# Fitting an Antibody to a Nudix Hydrolase Surface

How should an antibody cover a surface where oily side chains lie among acidic ones? Burying hydrocarbon is generally favorable, whereas taking water away from a charge carries a cost. This site on a Nudix hydrolase domain-containing protein from Bacteroidota presents both to an antibody Fv.

Target: MKKIIKAGGGLVRNGEGELLLIFRRGKWDLPKGKLDEGETIEACALREVEEETGVKHLALGELISVTWHEYFDKWVGEDVIKETHWFKMDVAGVPALVPQTEEDITAIEWTKKSDLPKRMEQSYITIIDVLEESGWLPMDNLG

Starting design: VH: QVQLVQSGAEVKKPGSSVKVSCKASGGVSSFTPAHWVRQAPGQGLEWIGRIRPGNGSTNYNQKFKGRATITADKSTSTAYMELSSLRSEDTAVYYCARSDMFILRTIGYWGQGTLVTVSS VL: QIQLTQSPSSLSASVGDRVTITCSASSSVLAMYWYQQKPGKAPKAWIYYTDKLESGVPSRFSGSGSGTDYTLTISSLQPEDFATYYCQQVRNLRYTFGGGTKVEIK

In silico complex, binder last:
């Protein structure tokens, strides 16, 4: 079994019901990052959202989903499995966004639920899976 | 390796209920959905619903609204599907299945199926 | 709920033929998934994310499509490809299967 690297991330909702998305390397993504030594996965998720987006005062909610993604990690020097724990998060109002430019983040936005399908045209299938599992992708007439 | 083992075949009268069980083994995560899919003789696949055992979240095919109930017991790694008010049209093989860990939208692991026969 | 219509419902073809199965959705979906089912057996996942083959699926199989229209193609039909093929989609956590396409070898 390949090495597992744990990560924490967030589906962050603001006071207007919008979802926090980041744009990096040509794709829309959710804020997330690797677990640090001695850190809980909950603390990791909160820290990574703040570090990547500048959003503070996050209210941590339930664990929504866990996803697995296989990739070659050049720092470890082998193929690994990233296990990402996705948490619901809420923040009051519509906080200002401060992208972490050292991480190649070129845009951050509070995205209306109705705009998510368009954003997901330029995203990863894993992120689409998370948005569907969380209920963030809008219900349409599925009759 | 993931294995799904279902309870045995059942013969039921119209108007009664059936509860089919599905025990998972082989290290399946409670955050991958567990599905129920049926297939009437000579017919296609029909999705009934799914549960995410880790948080109990359920979603159902509207056709089965009010008749199907899907539950899970994490302590025994067992999912259940109960179908009430049975009719002859409910005669089918009932499959339990689990989403693939890496591809959550794919129903990757399937049980052997449970034949439920509804006849007077 | 999104309806999936498969066409044809059945077909008969010779070994070596190119076979194309279509799956049309009543409204746009994000991707299509395909399953192979042989008589008396549970379905097997075959194609995911529209065009990605599951492990062990022969390269003669391919998938394509977007929006409402998706296809499964077998470039050179083999005797072991006799099966019924189902398309599947998921939106808003609700899964739908197509009606199936039975492929018979002459």
């Amino acid at each position: 079994m390949k090495k597992i690297i744990k990560a924490g991330g967030g589906l962050v909702r603001n006071g207007e019901g919008e979802l926090l998305l980041i744009f990096r390397r040509g794709k829309w993504d959710l804020p997330k990052g690797k677990l640090d030594e001695g850190e809980t996965i909950e603390a990791c998720a909160l820290r990574e959202v703040e570090e990547e987006t500048g959003v503070k005062h996050l209210a941590l909610g339930e664990l929504i989903s866990v996803t697995w993604h296989e990739y070659f990690d050049k720092w470890v020097g082998e193929d690994v499995i990233k296990e990402t724990h996705w948490f619901k998060m809420d923040v009051a109002g519509v906080p200002a966004l401060v992208p972490q430019t050292e991480e190649d983040i070129t845009a951050i936005e509070w995205t209306k639920k109705s705009d998510l399908p368009k954003r997901m045209e330029q995203s990863y299938i894993t992120i689409i899976d998370v948005l569907e599992e969380s209920g963030w992708l809008p219900m349409d007439n599925l009759g | 390796q993931v294995q799904l083992v279902q309870s045995g075949a059942e013969v039921k009268k119209p108007g009664s209920s059936v509860k089919v069980s599905c025990k998972a083994s082989g290290g399946v995560s409670s955050f991958t959905p567990a599905h129920w899919v049926r297939q009437a003789p000579g017919q296609g696949l029909e999705w009934i619903g799914r549960i995410r055992p880790g948080n109990g979240s359920t979603n159902y095919n509207q056709k089965f609204k009010g008749r199907a109930t899907i539950t899970a017991d994490k302590s025994t790694s067992t999912a259940y599907m109960e179908l009430s008010s049975l009719r002859s049209e409910d005669t089918a093989v009932y499959y339990c299945a689990r989403s693939d860990m890496f591809i959550l939208r794919t129903i990757g692991y399937w049980g052997q199926g449970t034949l439920v026969t509804v006849s007077s | 709920q999104i309806q999936l219509t498969q066409s044809p419902s059945s077909l008969s073809a010779s070994v070596g033929d190119r076979v194309t199965i279509t799956c049309s959705a009543s409204s746009s979906v994000l991707a299509m998934y395909w399953y192979q089912q042989k008589p008396g057996k549970a379905p097997k996942a075959w194609i995911y994310y529209t065009d990605k083959l599951e492990s062990g699926v022969p390269s003669r199989f391919s998938g394509s499509g977007s929006g409402t229209d998706y296809t499964l193609t077998i470039s050179s039909l083999q005797p072991e490809d006799f099966a019924t093929y189902y398309c599947q989609q998921v939106r808003n956590l609700r899964y739908t299967f197509g009606g199936g396409t039975k492929v018979e070898i002459k």

All structures and binding effects here are model predictions, so experiments might show otherwise. H: and L: mark the antibody's heavy and light chains, each numbered sequentially, and target residues have no prefix. Each variant is built on the running best, initially the starting design.

## 1. H:R105D

Problem: Assume H:R105D is introduced. Is binding predicted to drop?

Solution: Yes, it is predicted to drop. H:R105, in CDR-H3, lies against D129 and forms salt bridges with D129 and E132. Aspartate probably repels these helical acids, though its placement is uncertain.

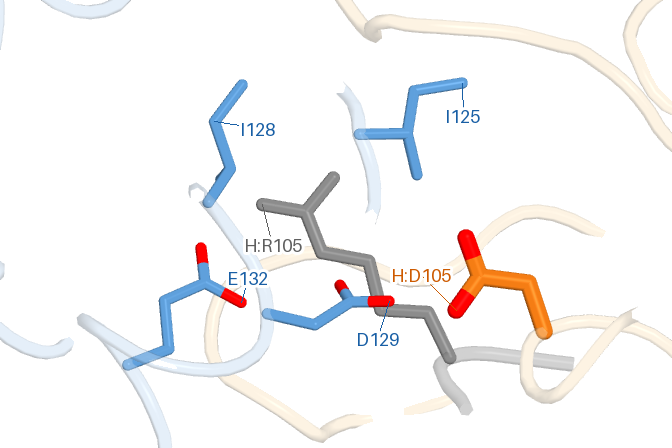
H:R105D near D129 and E132, with the old side chain gray, the new one orange and target residues blue. Only one of the repeated predictions is pictured each time, with dashes for its possible hydrogen bonds; the description keeps to bonds found in a majority of the models.

## 2. H:R105N

Problem: Does H:R105N make the antibody stickier to the target?

Solution: No, it is predicted to be less sticky. No reliable pose emerges, but neutral asparagine cannot replace the salt bridges. This suggests that avoiding repulsion is not enough and that the positive charge itself matters.

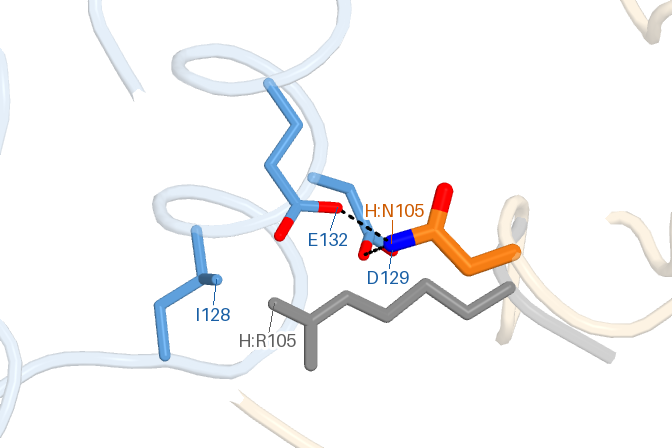
H:R105N beside I128, D129 and E132.

## 3. H:M101Y/L:R91I

Problem: Does H:M101Y/L:R91I give a better or a worse binder?

Solution: A worse one, by prediction. Beforehand, H:M101 in CDR-H3 rests on W68, while L:R91 in CDR-L3 only grazes E132, D140 and L142. Neither replacement can be placed with confidence, so neither the added ring nor the lost charge can be singled out.

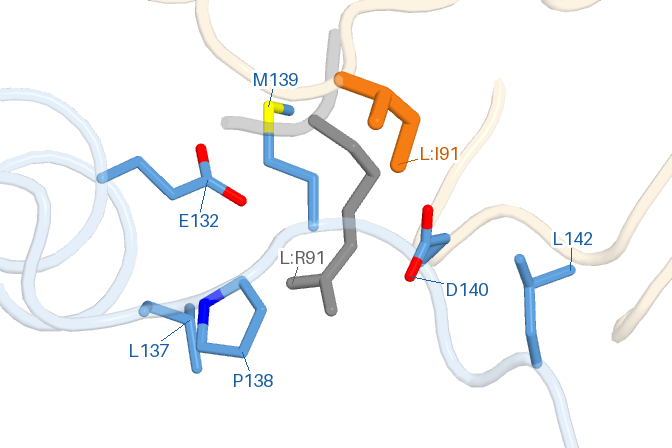
L:R91I with E132, D140 and L142.

## 4. H:F102L

Problem: How does H:F102L alter recognition of the target?

Solution: Predicted recognition improves greatly. In CDR-H3, leucine keeps phenylalanine's contacts with W68 and I81 and adds H69. Elsewhere, H:F31 gains W68 and H85, and H:R52 hydrogen-bonds to S65. The smaller, branched side chain may let the heavy chain settle against the strands. This becomes the running best.

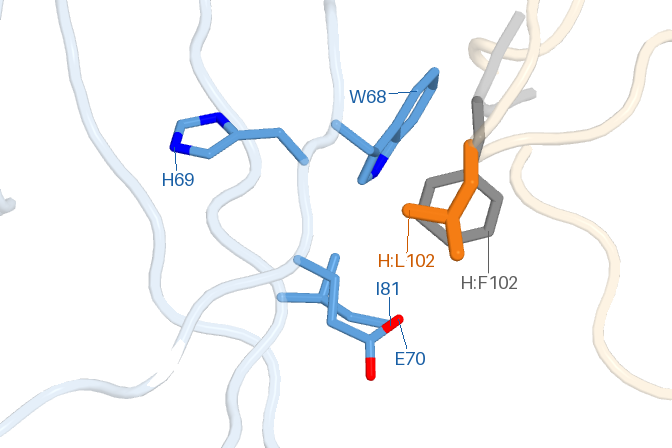
H:F102L among W68, H69 and I81.

## 5. H:R105E/L:R94K

Problem: Does H:R105E/L:R94K hold the target more firmly than the running best does?

Solution: No, the predicted hold is far weaker. The original arginines form salt bridges, H:R105 with D129 and E132, and L:R94 in CDR-L3 with D140. The new arrangement is uncertain. Harm from charge reversal would fit the other H:R105 variants, but the lysine may contribute.

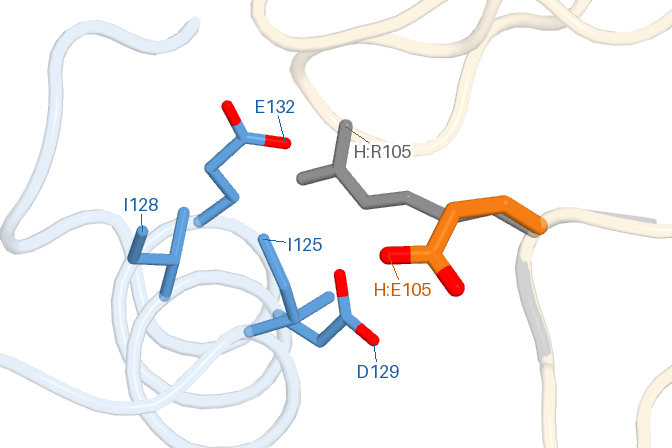
H:R105E near D129 and E132, with the variant overlaid on the earlier design's pose.

## 6. L:Y49F

Problem: Relative to the running best, is L:Y49F a tighter or a looser binder?

Solution: Much looser, as modelled. Either ring at this CDR-L2 position contacts I125. However, H:F31 loses H85, and hydrogen bonds disappear from H:N55 to the L63 backbone and from L:N92 to the P138 backbone. The local contact does not explain why removing a hydroxyl costs so much.

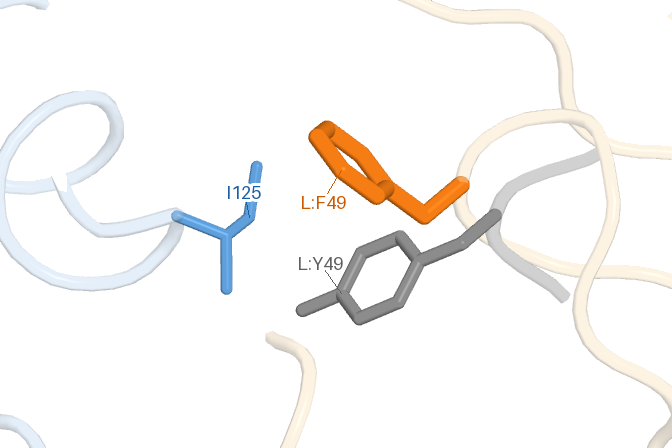
L:Y49F next to I125.

## 7. H:F31W

Problem: Suppose H:F31W is made. Is binding expected to fall?

Solution: No, it is expected to rise. In CDR-H1, tryptophan keeps L63, V66 and W68, gives up H85, and adds I64 and S65. Its broader ring plausibly covers this strand better.

H:N55 shifts its backbone hydrogen bond from L63 to I64, and H:R105 reaches I125, although H:R52 and L:N92 lose bonds to the V66 and P138 backbones, respectively. The mutation is carried forward.

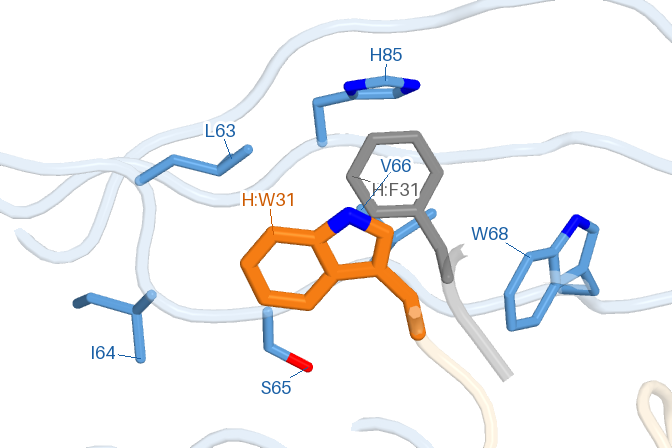
H:F31W with L63, I64, S65, V66, W68 and H85.

## 8. H:R52Y/L:Y49M

Problem: Is the antibody stickier with H:R52Y/L:Y49M?

Solution: No, it is computed to be less sticky. In CDR-H2, tyrosine touches S65 and E133 but lacks arginine's hydrogen bond and salt bridge to them. Methionine scarcely reaches I125, where L:Y49 packs, and the L:N92 backbone loses its bond to E132. Either mutation could be responsible.

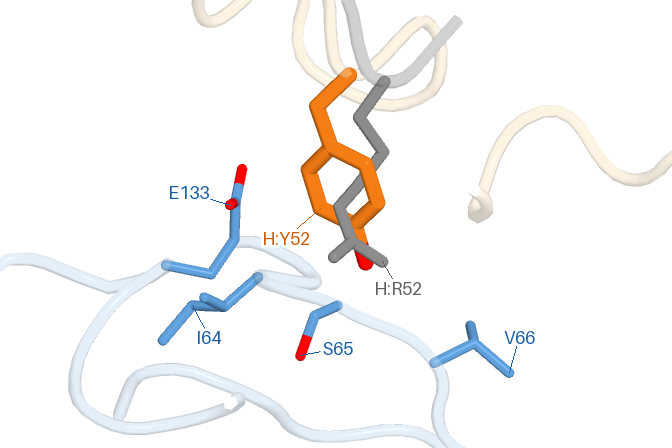
H:R52Y beside S65 and E133.

## 9. H:T32V/H:R52N

Problem: Is the binder better or worse with H:T32V/H:R52N?

Solution: It is predicted to be better. Valine in CDR-H1 meets W68 as threonine does, with a more hydrophobic surface. H:N52 gives up arginine's S65 bond and E133 salt bridge but hydrogen-bonds to E133, as H:N55 now does too.

These changes apparently outweigh lost packing of H:W31 on W68, H:M101 on M1 and L:N92 on M139. Both mutations join the running best, their separate contributions unknown.

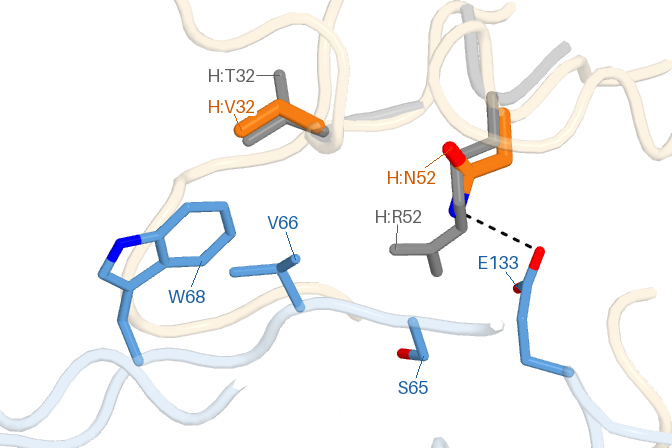
H:T32V/H:R52N with S65, V66, W68 and E133.

## 10. H:R50H

Problem: What does H:R50H do to target recognition?

Solution: Modelled recognition worsens. H:R50 in CDR-H2 forms a salt bridge with E133, whereas histidine makes no lasting target contact, probably because it is shorter and mostly neutral. H:N52 also stops packing against E133.

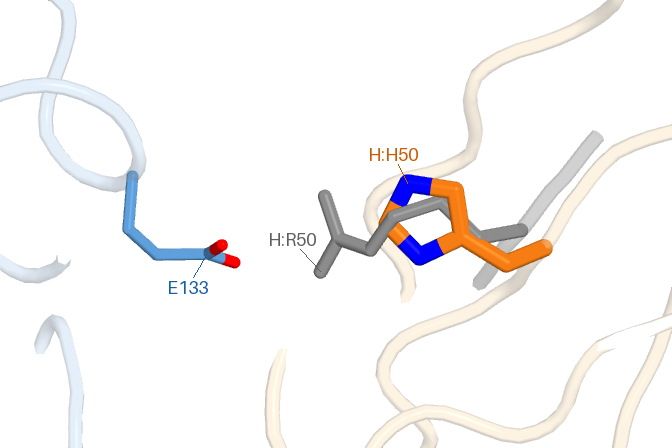
H:R50H near E133.

## 11. H:R50Q

Problem: Does H:R50Q leave the target bound more firmly?

Solution: No, less firmly, according to the prediction. Glutamine loses the E133 salt bridge and finds no steady partner. H:R105 gains packing on D129, but H:N52 again loses its packing on E133. Polarity alone seems insufficient here.

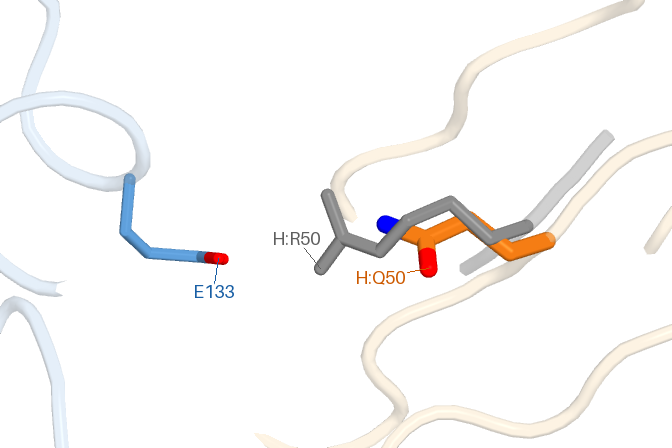
H:R50Q shown with E133.

## 12. H:M101P

Problem: Does H:M101P bind more tightly or more loosely than the running best?

Solution: Neither; predicted affinity is about the same. Proline preserves methionine's W68 contact, and H:L104 gains one with D129. The position appears not to need a long, flexible side chain. The running best keeps methionine.

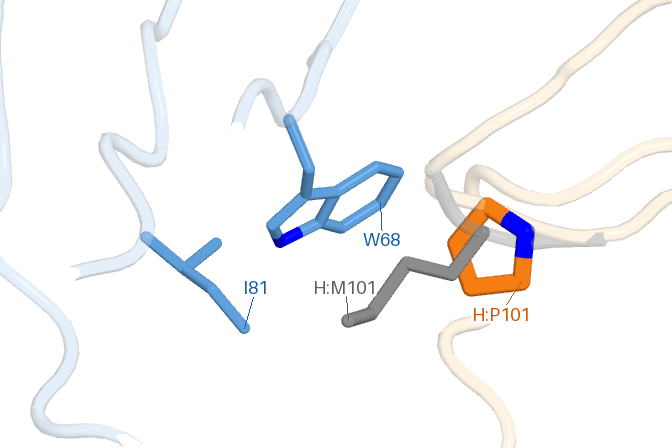
H:M101P beside W68 and I81.

## 13. H:R50Y

Problem: Assume H:R50Y is introduced. Does predicted binding decline?

Solution: Yes, predicted binding declines sharply. Tyrosine makes no stable contact in place of the E133 salt bridge, and H:N52 loses its packing there. Lost charge fits all three H:R50 replacements, but the contacts do not explain tyrosine's larger penalty.

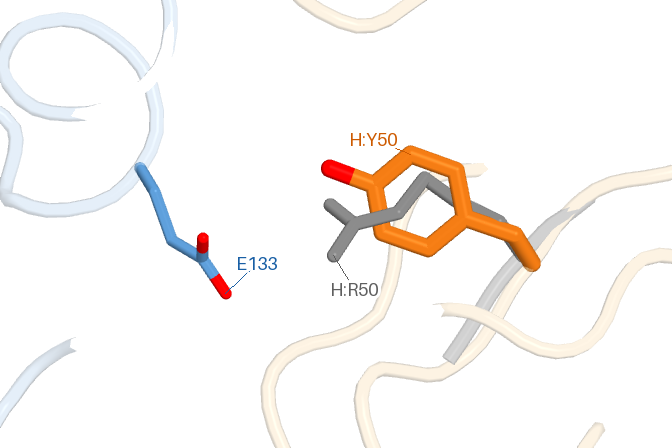
H:R50Y and target residue E133.

## 14. H:W31Y/H:N52D

Problem: Does H:W31Y/H:N52D make a stickier antibody?

Solution: No, it is modelled as far less sticky. Tyrosine keeps L63 and V66 but trades I64 and S65 for W68 and H85. Aspartate replaces a hydrogen bond to E133 with a nearby negative charge. Repulsion plausibly outweighs new packing by H:L104 on T67 and W68 and by H:R105 on D129, though neither mutation is tested alone.

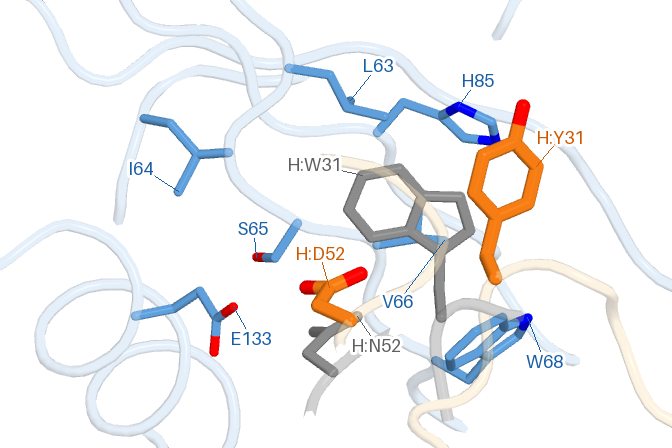
H:W31Y/H:N52D with L63, V66, W68, H85 and E133.

## 15. L:N92R

Problem: Would L:N92R produce a better or a worse binder?

Solution: A worse binder is predicted. L:N92 in CDR-L3 sits against P138 and bonds to E132 through its own backbone. Arginine merely brushes P138 through N141, while H:N55 loses its E133 bond and L:L30 leaves I128. The longer side chain may fit this loop poorly, despite acidic D140 nearby.

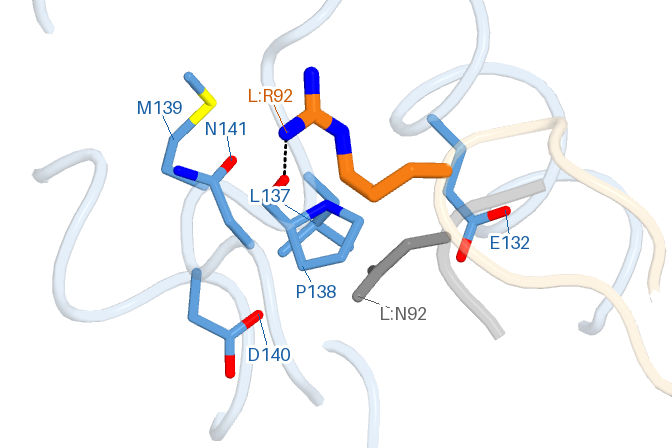
L:N92R near E132, P138, M139 and D140.

## 16. H:S30T/H:M101R

Problem: How does H:S30T/H:M101R affect recognition?

Solution: Computed recognition is essentially unchanged. Neither serine nor threonine at this CDR-H1 position steadily engages the target. Arginine retains methionine's W68 contact, perhaps through its hydrocarbon stem. L:R91 and L:N92 gain contacts with M139 without evident benefit, and the running best stands.

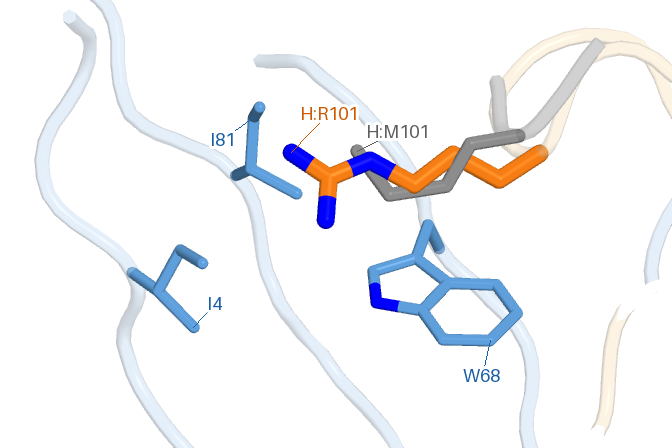
H:M101R with I4, W68 and I81.

## 17. H:S57N

Problem: Compared with the running best, does H:S57N grip the target more firmly?

Solution: Yes, the predicted grip is firmer. Serine in CDR-H2 hardly reaches E133, whereas asparagine hydrogen-bonds to both its side chain and its backbone. The amide's extra reach likely makes this possible, and the mutation is kept.

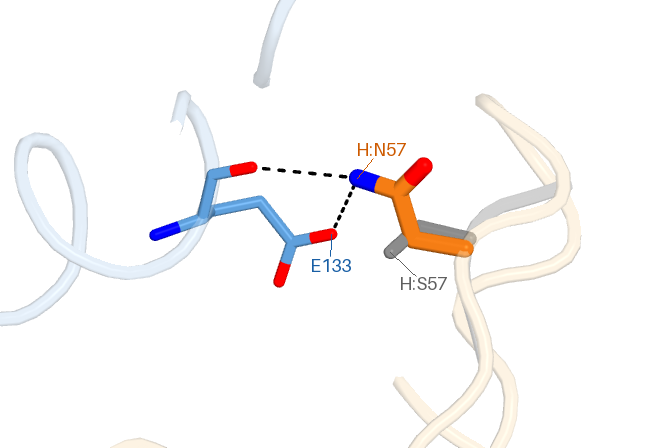
H:S57N beside E133.

## What the predictions favor

The overall best carries H:F31W/H:T32V/H:R52N/H:S57N/H:F102L. It is predicted to bind far better than the starting design, with a confidently modelled interface.

Final design: VH: QVQLVQSGAEVKKPGSSVKVSCKASGGVSSWVPAHWVRQAPGQGLEWIGRINPGNGNTNYNQKFKGRATITADKSTSTAYMELSSLRSEDTAVYYCARSDMLILRTIGYWGQGTLVTVSS VL: QIQLTQSPSSLSASVGDRVTITCSASSSVLAMYWYQQKPGKAPKAWIYYTDKLESGVPSRFSGSGSGTDYTLTISSLQPEDFATYYCQQVRNLRYTFGGGTKVEIK

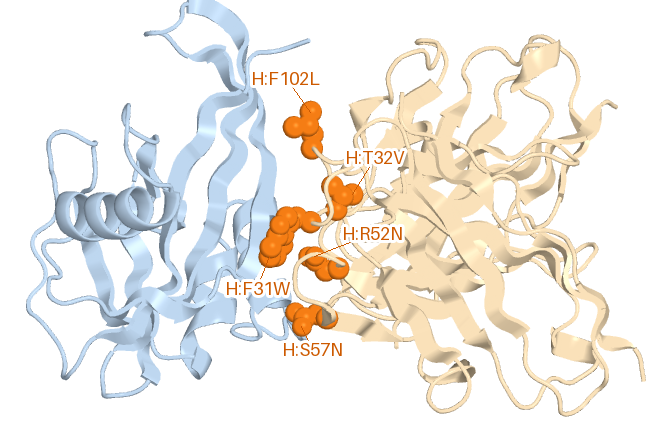
The whole final complex, with the target pale blue, the binder pale orange and side chains that differ from the start as orange spheres.

On the target's strands, the predictions favor hydrophobic side chains sized to their positions: broad H:W31 along L63 to V66, and compact H:L102 against W68, H69 and I81. H:V32 and H:M101 also meet W68, and the latter tolerates proline or arginine.

At the acidic helix, they favor arginines supported by neutral hydrogen-bond donors. H:R105 pairs with D129 and E132, while H:R50 pairs with E133 alongside H:N52, H:N55 and H:N57. On the light chain, they favor keeping L:Y49, hydroxyl included, against I125 and the small amide of L:N92 beside the P138 to D140 loop.

The predictions argue against removing H:R50 or H:R105, placing acids opposite the helix, or adding arginine where it fits poorly, as at L:N92.